# Designing an antibody Fv against ferredoxin

Target, ferredoxin: MAYVIAQPCVDVKDKACVDECPVDCIYEGVRSLYINPNECVDCGACEPVCPVEAIFYEDDVPEEWAWYKDAAVSYFDEIGDLGGAADAGPLGKDPAGVTALPPQSRA

Starting Fv: VH: EVQLVQSGAEVKKPGESLKISCKGSGYTSTDYTFGWVRQMPGKGLEWMGMILLDDDFTYYSEKFKVQVTISADKSISTAYLQWSSLKASDTAMYYCARYEVTREYYDEYWGQGTLVTVSS VL: DIVMTQTPLSLSVTPGQPASISCRSSQSFVDSNGFVYHHWYLQKPGQSPQLLIYEVSKRASGVPDRFSGSGSGTDFTLKISRVEAEDVGVYYCMQQRMFDKTFGQGTKVEIK

Folding the sequences together gives this model.
Amino acid sequence: MAYVIAQPCVDVKDKACVDECPVDCIYEGVRSLYINPNECVDCGACEPVCPVEAIFYEDDVPEEWAWYKDAAVSYFDEIGDLGGAADAGPLGKDPAGVTALPPQSRA
Amino acid sequence: EVQLVQSGAEVKKPGESLKISCKGSGYTSTDYTFGWVRQMPGKGLEWMGMILLDDDFTYYSEKFKVQVTISADKSISTAYLQWSSLKASDTAMYYCARYEVTREYYDEYWGQGTLVTVSS
Amino acid sequence: DIVMTQTPLSLSVTPGQPASISCRSSQSFVDSNGFVYHHWYLQKPGQSPQLLIYEVSKRASGVPDRFSGSGSGTDFTLKISRVEAEDVGVYYCMQQRMFDKTFGQGTKVEIK
């Protein structure tokens, strides 16, 4: 059971949530941030600090964004568990569905 | 410069299989979305679906998701559109499009089209 | 399912005169960050479609400034301030929702 970062984070990456994660399981991709569901301890500390309200408990993800849950699972199945986002740094990769999205903001 | 070259025109009979291709060149990246668009004779454009070249992520519009298969071979930068059993109603022009979109710019590239004629 | 309705479906224009094409979406769609992915395409006779306007009002590279787009919600408009002979063809609006794209039925523009 885990929290999920959904579409409002794409092309925003505020990162306030990163500082609140007690197990450092919020990883940086190219366009968004991703909670590793294998490392998440379900504490919910990240959810209220997100300024774009992008973070949900996995059962509360709006239906139109439910795929972000599966995307996070697949992403970390491919990459593996890294044991901490701070040491891993930016990963240089997004889930394929996120890569395929039109731009959600402009520089 | 990015170019999309589609395979040549096809004349087929109902029940035959077909796989048409769209090859990208001008190689700046392998992480592109290829889309397929159908245009029946005298009709408008219809979105069929897309594939992300590098990792088999596909999307099909509801109308086409059991009618065709979209696939790719990333080693040769080629997307495919495939029918297992053609029908006369599959007679159309098929375009591929490649999208190169960042937060800084929006570019689209279109192939020349592949005419598929299915008749007895 | 989104339906995109264009009006008129056919337009006969005297060269040098303005033209206007309307596109109505059956549903409003605004992305989570407020973006509207509404585009316009031209298909000249015998050619592939080409992008004219993206994201409501932005001209694609190489598109003359006589083309302009506007709109919001469910109603969008393409204007050609002075139609030229090279502008003949079929114009399509398109709205993207995530991975899906829906074209309008097209507006044929001819010179009379």

Binder residues carry the prefix VH or VL and are numbered sequentially along each chain; unprefixed residues belong to ferredoxin. Every structure and binding outcome here is computed, not measured.

The site centres on ferredoxin's helical A96–A100 stretch and the proline-containing tail that follows. VH CDR2 lies against the helix, VL CDR1 follows the tail, and VL CDR3 reaches E64, W67 and L101. The starting Fv is the first running best.

## Step 1: VH Y106A, VL S32N, VL M98V

VH Y106 grazes R106, VL S32 contacts P8 and W65, and VL M98 lies against W67 and L101. Replacing them is predicted to diminish binding, and no reliable pose emerges. Shortening two side chains may cost packing.

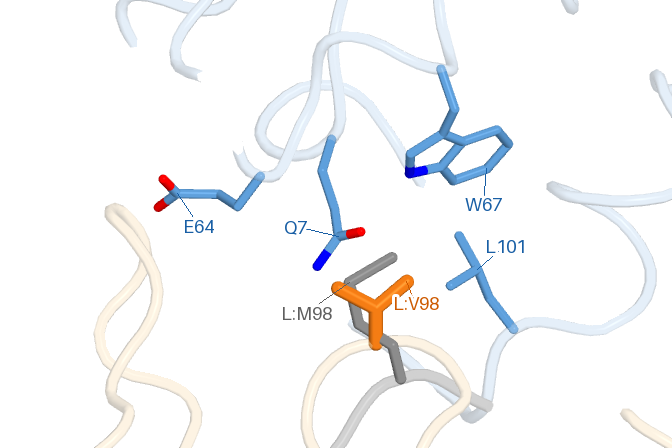
VL M98V is shown near Q7, E64, W67 and L101, with the old side chain gray, the new one orange and target residues blue. In every panel, a dashed line is a polar contact in that particular model; only those that persist from model to model count as bonds in the text.

## Step 2: VL D31H, VL F35Y

VL D31 hydrogen-bonds to Q104, while VL F35 covers Q104 through R106. The variant comes out behind in the prediction. Its placement is uncertain, so loss of that hydrogen bond is only a possible cause.

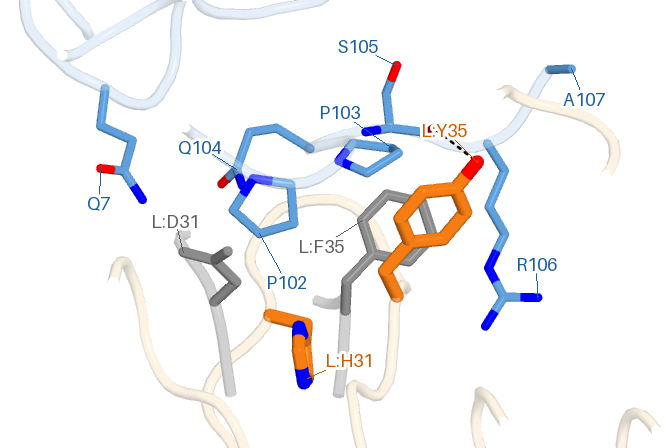
VL F35Y and VL D31H appear with Q7 and the P102–A107 tail.

## Step 3: VH R103D, VL Y37W

VH R103 rests against D11. VL Y37 contacts P102 and P103 and hydrogen-bonds to the latter's backbone. The predicted effect is negative, with no dependable pose. An aspartate near D11 might be repelled, but neither substitution is tested alone.

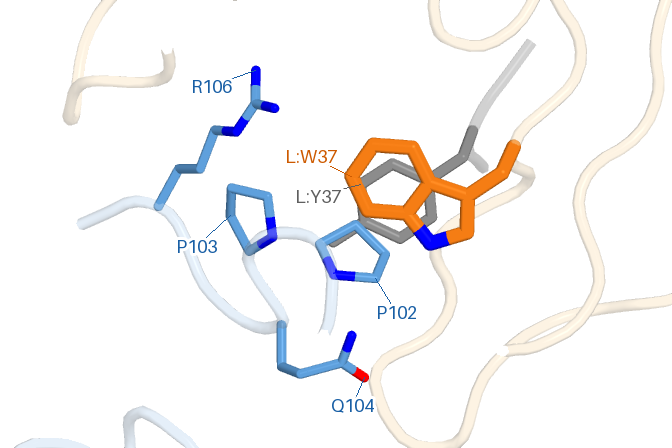
VL Y37W is drawn beside P102, P103, Q104 and R106.

## Step 4: VH L52F, VH Y105L, VL D31Y

VH L52 touches A96 and T99, VH Y105 brushes R106, and VL D31 bonds to Q104. These substitutions are expected to hurt. The geometry is unresolved, though the two new rings may crowd the interface.

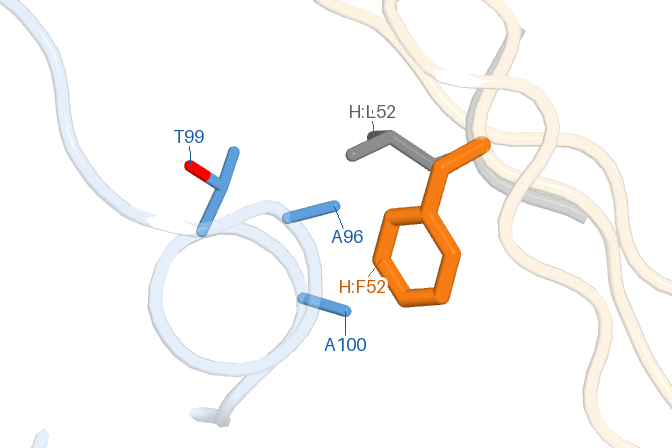
VH L52F is overlaid on the earlier pose near A96, T99 and A100.

## Step 5: VH R103S, VL F35Y, VL Q96F

VH R103 meets D11, VL F35 lines the tail, and VL Q96 touches P102. The modelled interaction gets weaker, and the Fv cannot be placed confidently. Perhaps phenylalanine is too bulky beside P102.

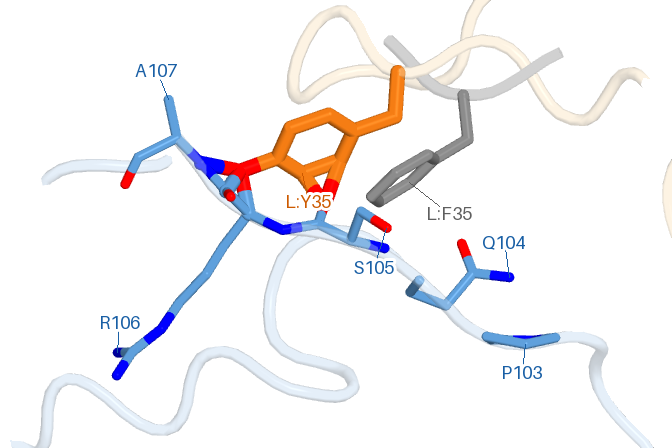
VL F35Y is shown with target residues P103 through A107.

## Step 6: VH T33F, VL E55Y

VH T33 just reaches A100, and VL E55 forms a salt bridge with R106. This pair is predicted to diminish binding. Without a trustworthy pose, crowding near A100 and removal of the charge are both plausible causes. The starting Fv remains the running best.

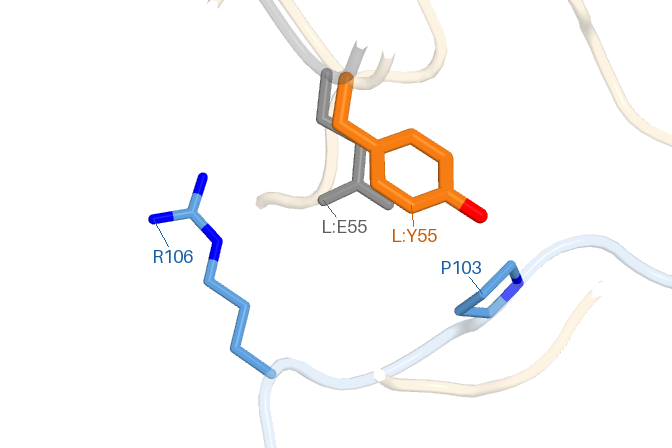
VL E55Y appears beside P103 and R106.

## Step 7: VH T33V, VL Y37W, VL F99H

VH T33 grazes A100, VL Y37 engages P102 and P103, and VL F99 sits among W67, G97, A100 and L101. The modelled interaction gets much stronger, and all three substitutions enter the running best.

VH V33 now packs against A100. VL W37 keeps both proline contacts but lacks tyrosine's hydrogen bond. VL H99 retains phenylalanine's neighbours and adds a hydrogen bond to the G97 backbone, while VL M98 gains contact with E64. A ring that both packs and bonds probably suits this spot, although the credit cannot be divided.

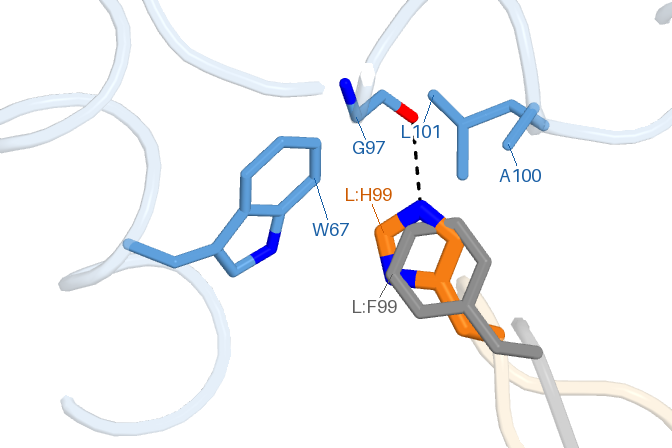
VL F99H is drawn among W67, G97, A100 and L101.

## Step 8: VH D56S, VL H99F

VH D56 has no persistent target contact; VL H99 makes the contacts just described. The variant comes out far behind in the prediction and is dropped. No pose is reliable, but phenylalanine's ring cannot make the G97 hydrogen bond. That suggests histidine matters, though VH D56S may contribute.

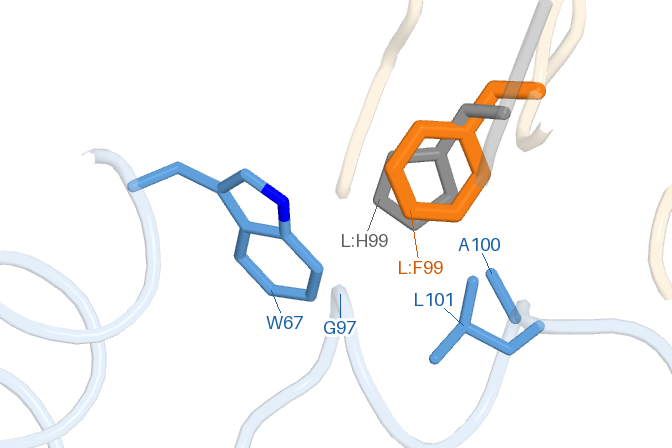
VL H99F is shown with W67, G97, A100 and L101.

## Step 9: VL D31H, VL M98G

In the running best, VL D31 no longer has a steady partner, and VL M98 touches Q7, E64, W65 and L101. The pair is predicted to boost binding and is carried forward.

VL H31 reaches P8, VL G98 only skims Q7, L101 and P102, and VL W37 gains a hydrogen bond to the P103 backbone. Removing methionine's bulk may let neighbouring residues settle. VL D31H also appears in the rejected step 2, so context seems to matter.

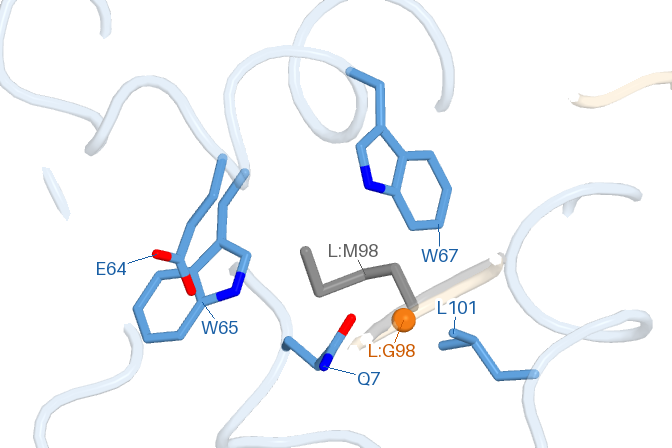
VL M98G appears with Q7, E64, W65, W67 and L101.

## Step 10: VL F35Y, VL H38L, VL R97L

VL F35 contacts Q104 and S105, VL H38 has no steady target contact, and VL R97 forms a salt bridge with E64. The predicted effect is negative, so the running best stands.

VL Y35 scarcely touches the tail and VL L97 disengages, although VL N33 picks up P8. The lost charge pair is a likely cost.

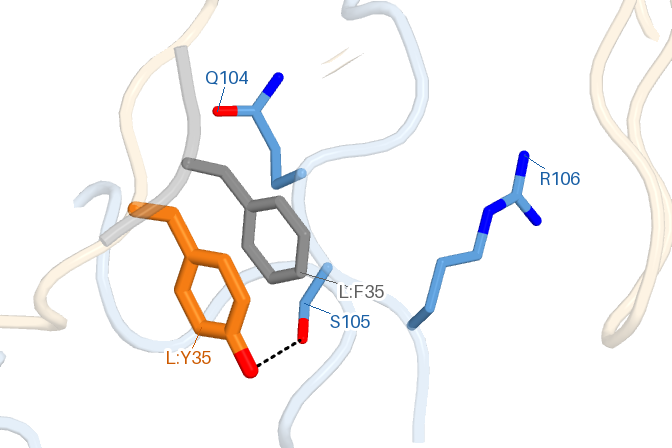
VL F35Y is drawn near Q104, S105 and R106.

## Step 11: VH R103D, VL F35Y

VH R103 now forms a salt bridge with D11, and VL F35 rests on Q104 and S105. Predicted binding stays about the same, and neither substitution is kept.

VH D103 loses target contact, while VL Y35 spreads along P103 through R106. Either the effects cancel or both are small, which cautions against blaming either substitution alone for earlier losses.

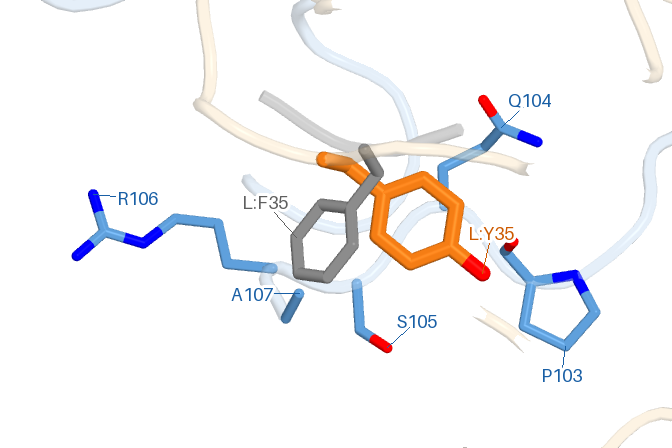
VL F35Y is shown alongside P103 through A107.

## Step 12: VH L52V, VH R103Y, VL R97L

VH L52 contacts A96, T99 and A100; VH R103 pairs with D11, and VL R97 with E64. The combination is expected to hurt badly and is discarded. There is no convincing pose, but removing two positive partners of acidic residues while shortening a helix contact could explain the drop.

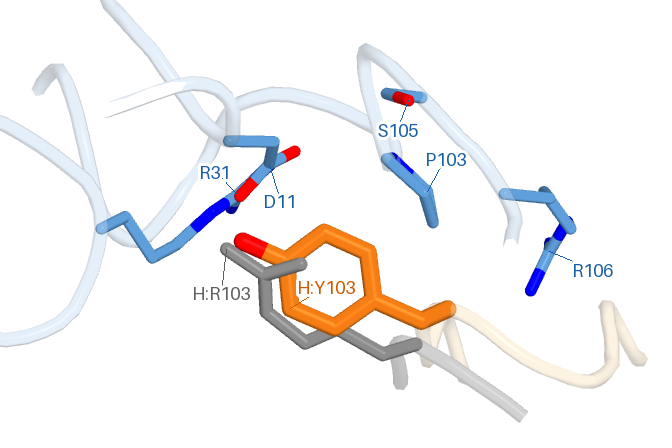
VH R103Y is overlaid on the earlier pose with D11, R31, P103, S105 and R106.

## Step 13: VH F57L, VH R103S, VL G98R

VH F57 covers A96, G97 and A100, VH R103 pairs with D11, and VL G98 skims Q7, L101 and P102. The modelled interaction gets far weaker, leaving the running best unchanged. The pose is uncertain; losing a flat ring on the helix and putting arginine in glycine's place are both suspects.

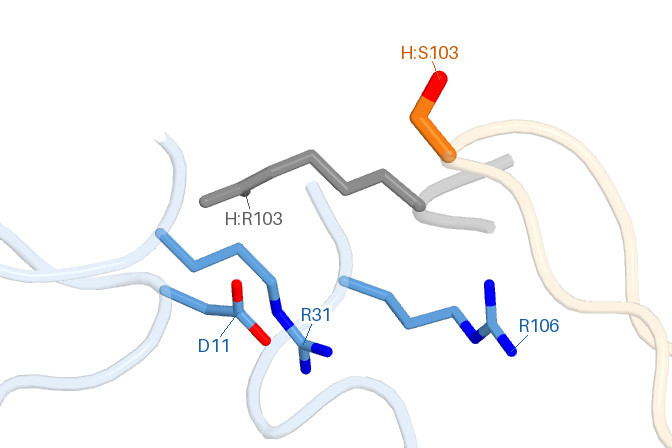
VH R103S is overlaid on the earlier pose near D11, R31 and R106.

## Step 14: VH T58K, VH E100K, VH Y106F

Neither VH T58 nor VH E100 steadily touches ferredoxin, and VH Y106 only brushes R106. The variant comes out ahead in the prediction and becomes the running best.

None of the new residues makes a lasting target contact, but the pose shifts. VL H31 gains P62 and W65, and VL N33 gains P8. R106 loses both its salt bridge with VL E55 and its proximity to the like-charged VL K58. Added positive charge may suit this acidic target, though the contacts give no direct explanation.

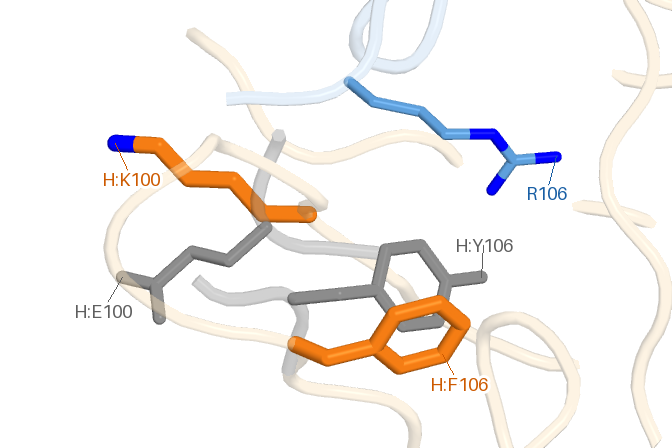
VH Y106F and VH E100K are shown with target R106.

## Step 15: VL G34P, VL R97H, VL G98L

VL G34 grazes W65, VL R97 pairs with E64, and VL G98 lightly touches Q7, L101 and P102. These substitutions are predicted to diminish binding and are not kept.

In a shifted pose, VL P34 contacts Q104 and R106 and hydrogen-bonds through its backbone to S105. VL L98 meets L101, and VL F35 gains Q7, V10 and P102. However, the E64 salt bridge disappears, VL H31 leaves P62, and VL N33 loses P8 and its bond to the V52 backbone. The new contacts apparently fail to repay these losses.

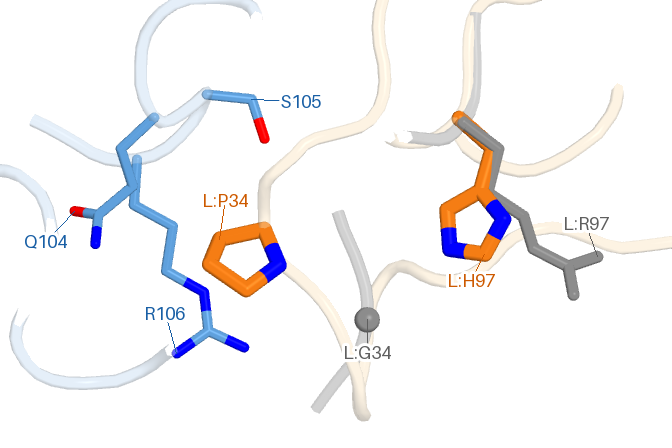
VL G34P and VL R97H appear with Q104, S105 and R106, the old binder overlaid on the new pose.

## The resulting design

The overall best, from step 14, is: VH: EVQLVQSGAEVKKPGESLKISCKGSGYTSTDYVFGWVRQMPGKGLEWMGMILLDDDFKYYSEKFKVQVTISADKSISTAYLQWSSLKASDTAMYYCARYKVTREYFDEYWGQGTLVTVSS VL: DIVMTQTPLSLSVTPGQPASISCRSSQSFVHSNGFVWHHWYLQKPGQSPQLLIYEVSKRASGVPDRFSGSGSGTDFTLKISRVEAEDVGVYYCMQQRGHDKTFGQGTKVEIK

It carries VH T33V, VH T58K, VH E100K, VH Y106F, VL D31H, VL Y37W, VL M98G and VL F99H. It comes out far ahead of the start in the prediction, with moderate confidence in its interface.

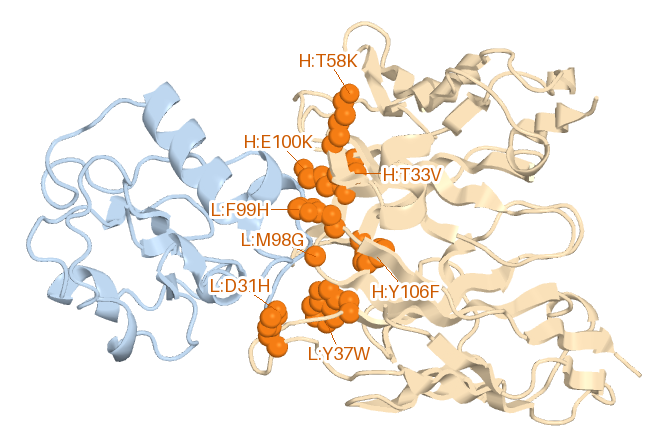
The final complex shows ferredoxin in pale blue and the Fv in pale orange, with substituted side chains as orange spheres.

## What ferredoxin wants from a binder

Every step combines substitutions, so preferences at single positions are inferences. Along the A96–A100 helix, the predictions favor hydrophobic packing from VH L52 and VH F57, plus a hydrogen-bonding ring, VL H99, at the G97 backbone. Along the tail they favor the aromatics VL F35 and VL W37, supported by VL Q96 and VH V101 at P102. VH R103 ends up at P103 and S105 but appears more replaceable.

Near P8, P62 and W65, the predictions favor polar residues that also pack, VL H31 and VL N33, the latter bonding to the V52 and E53 backbones. They also favor a positive VL R97 opposite E64, with a minimal VL G98 beside it.

The changes to avoid, as far as the predictions show, are removing VL R97 or VL H99, putting bulk back at VL G98, and resizing VH L52 or VH F57.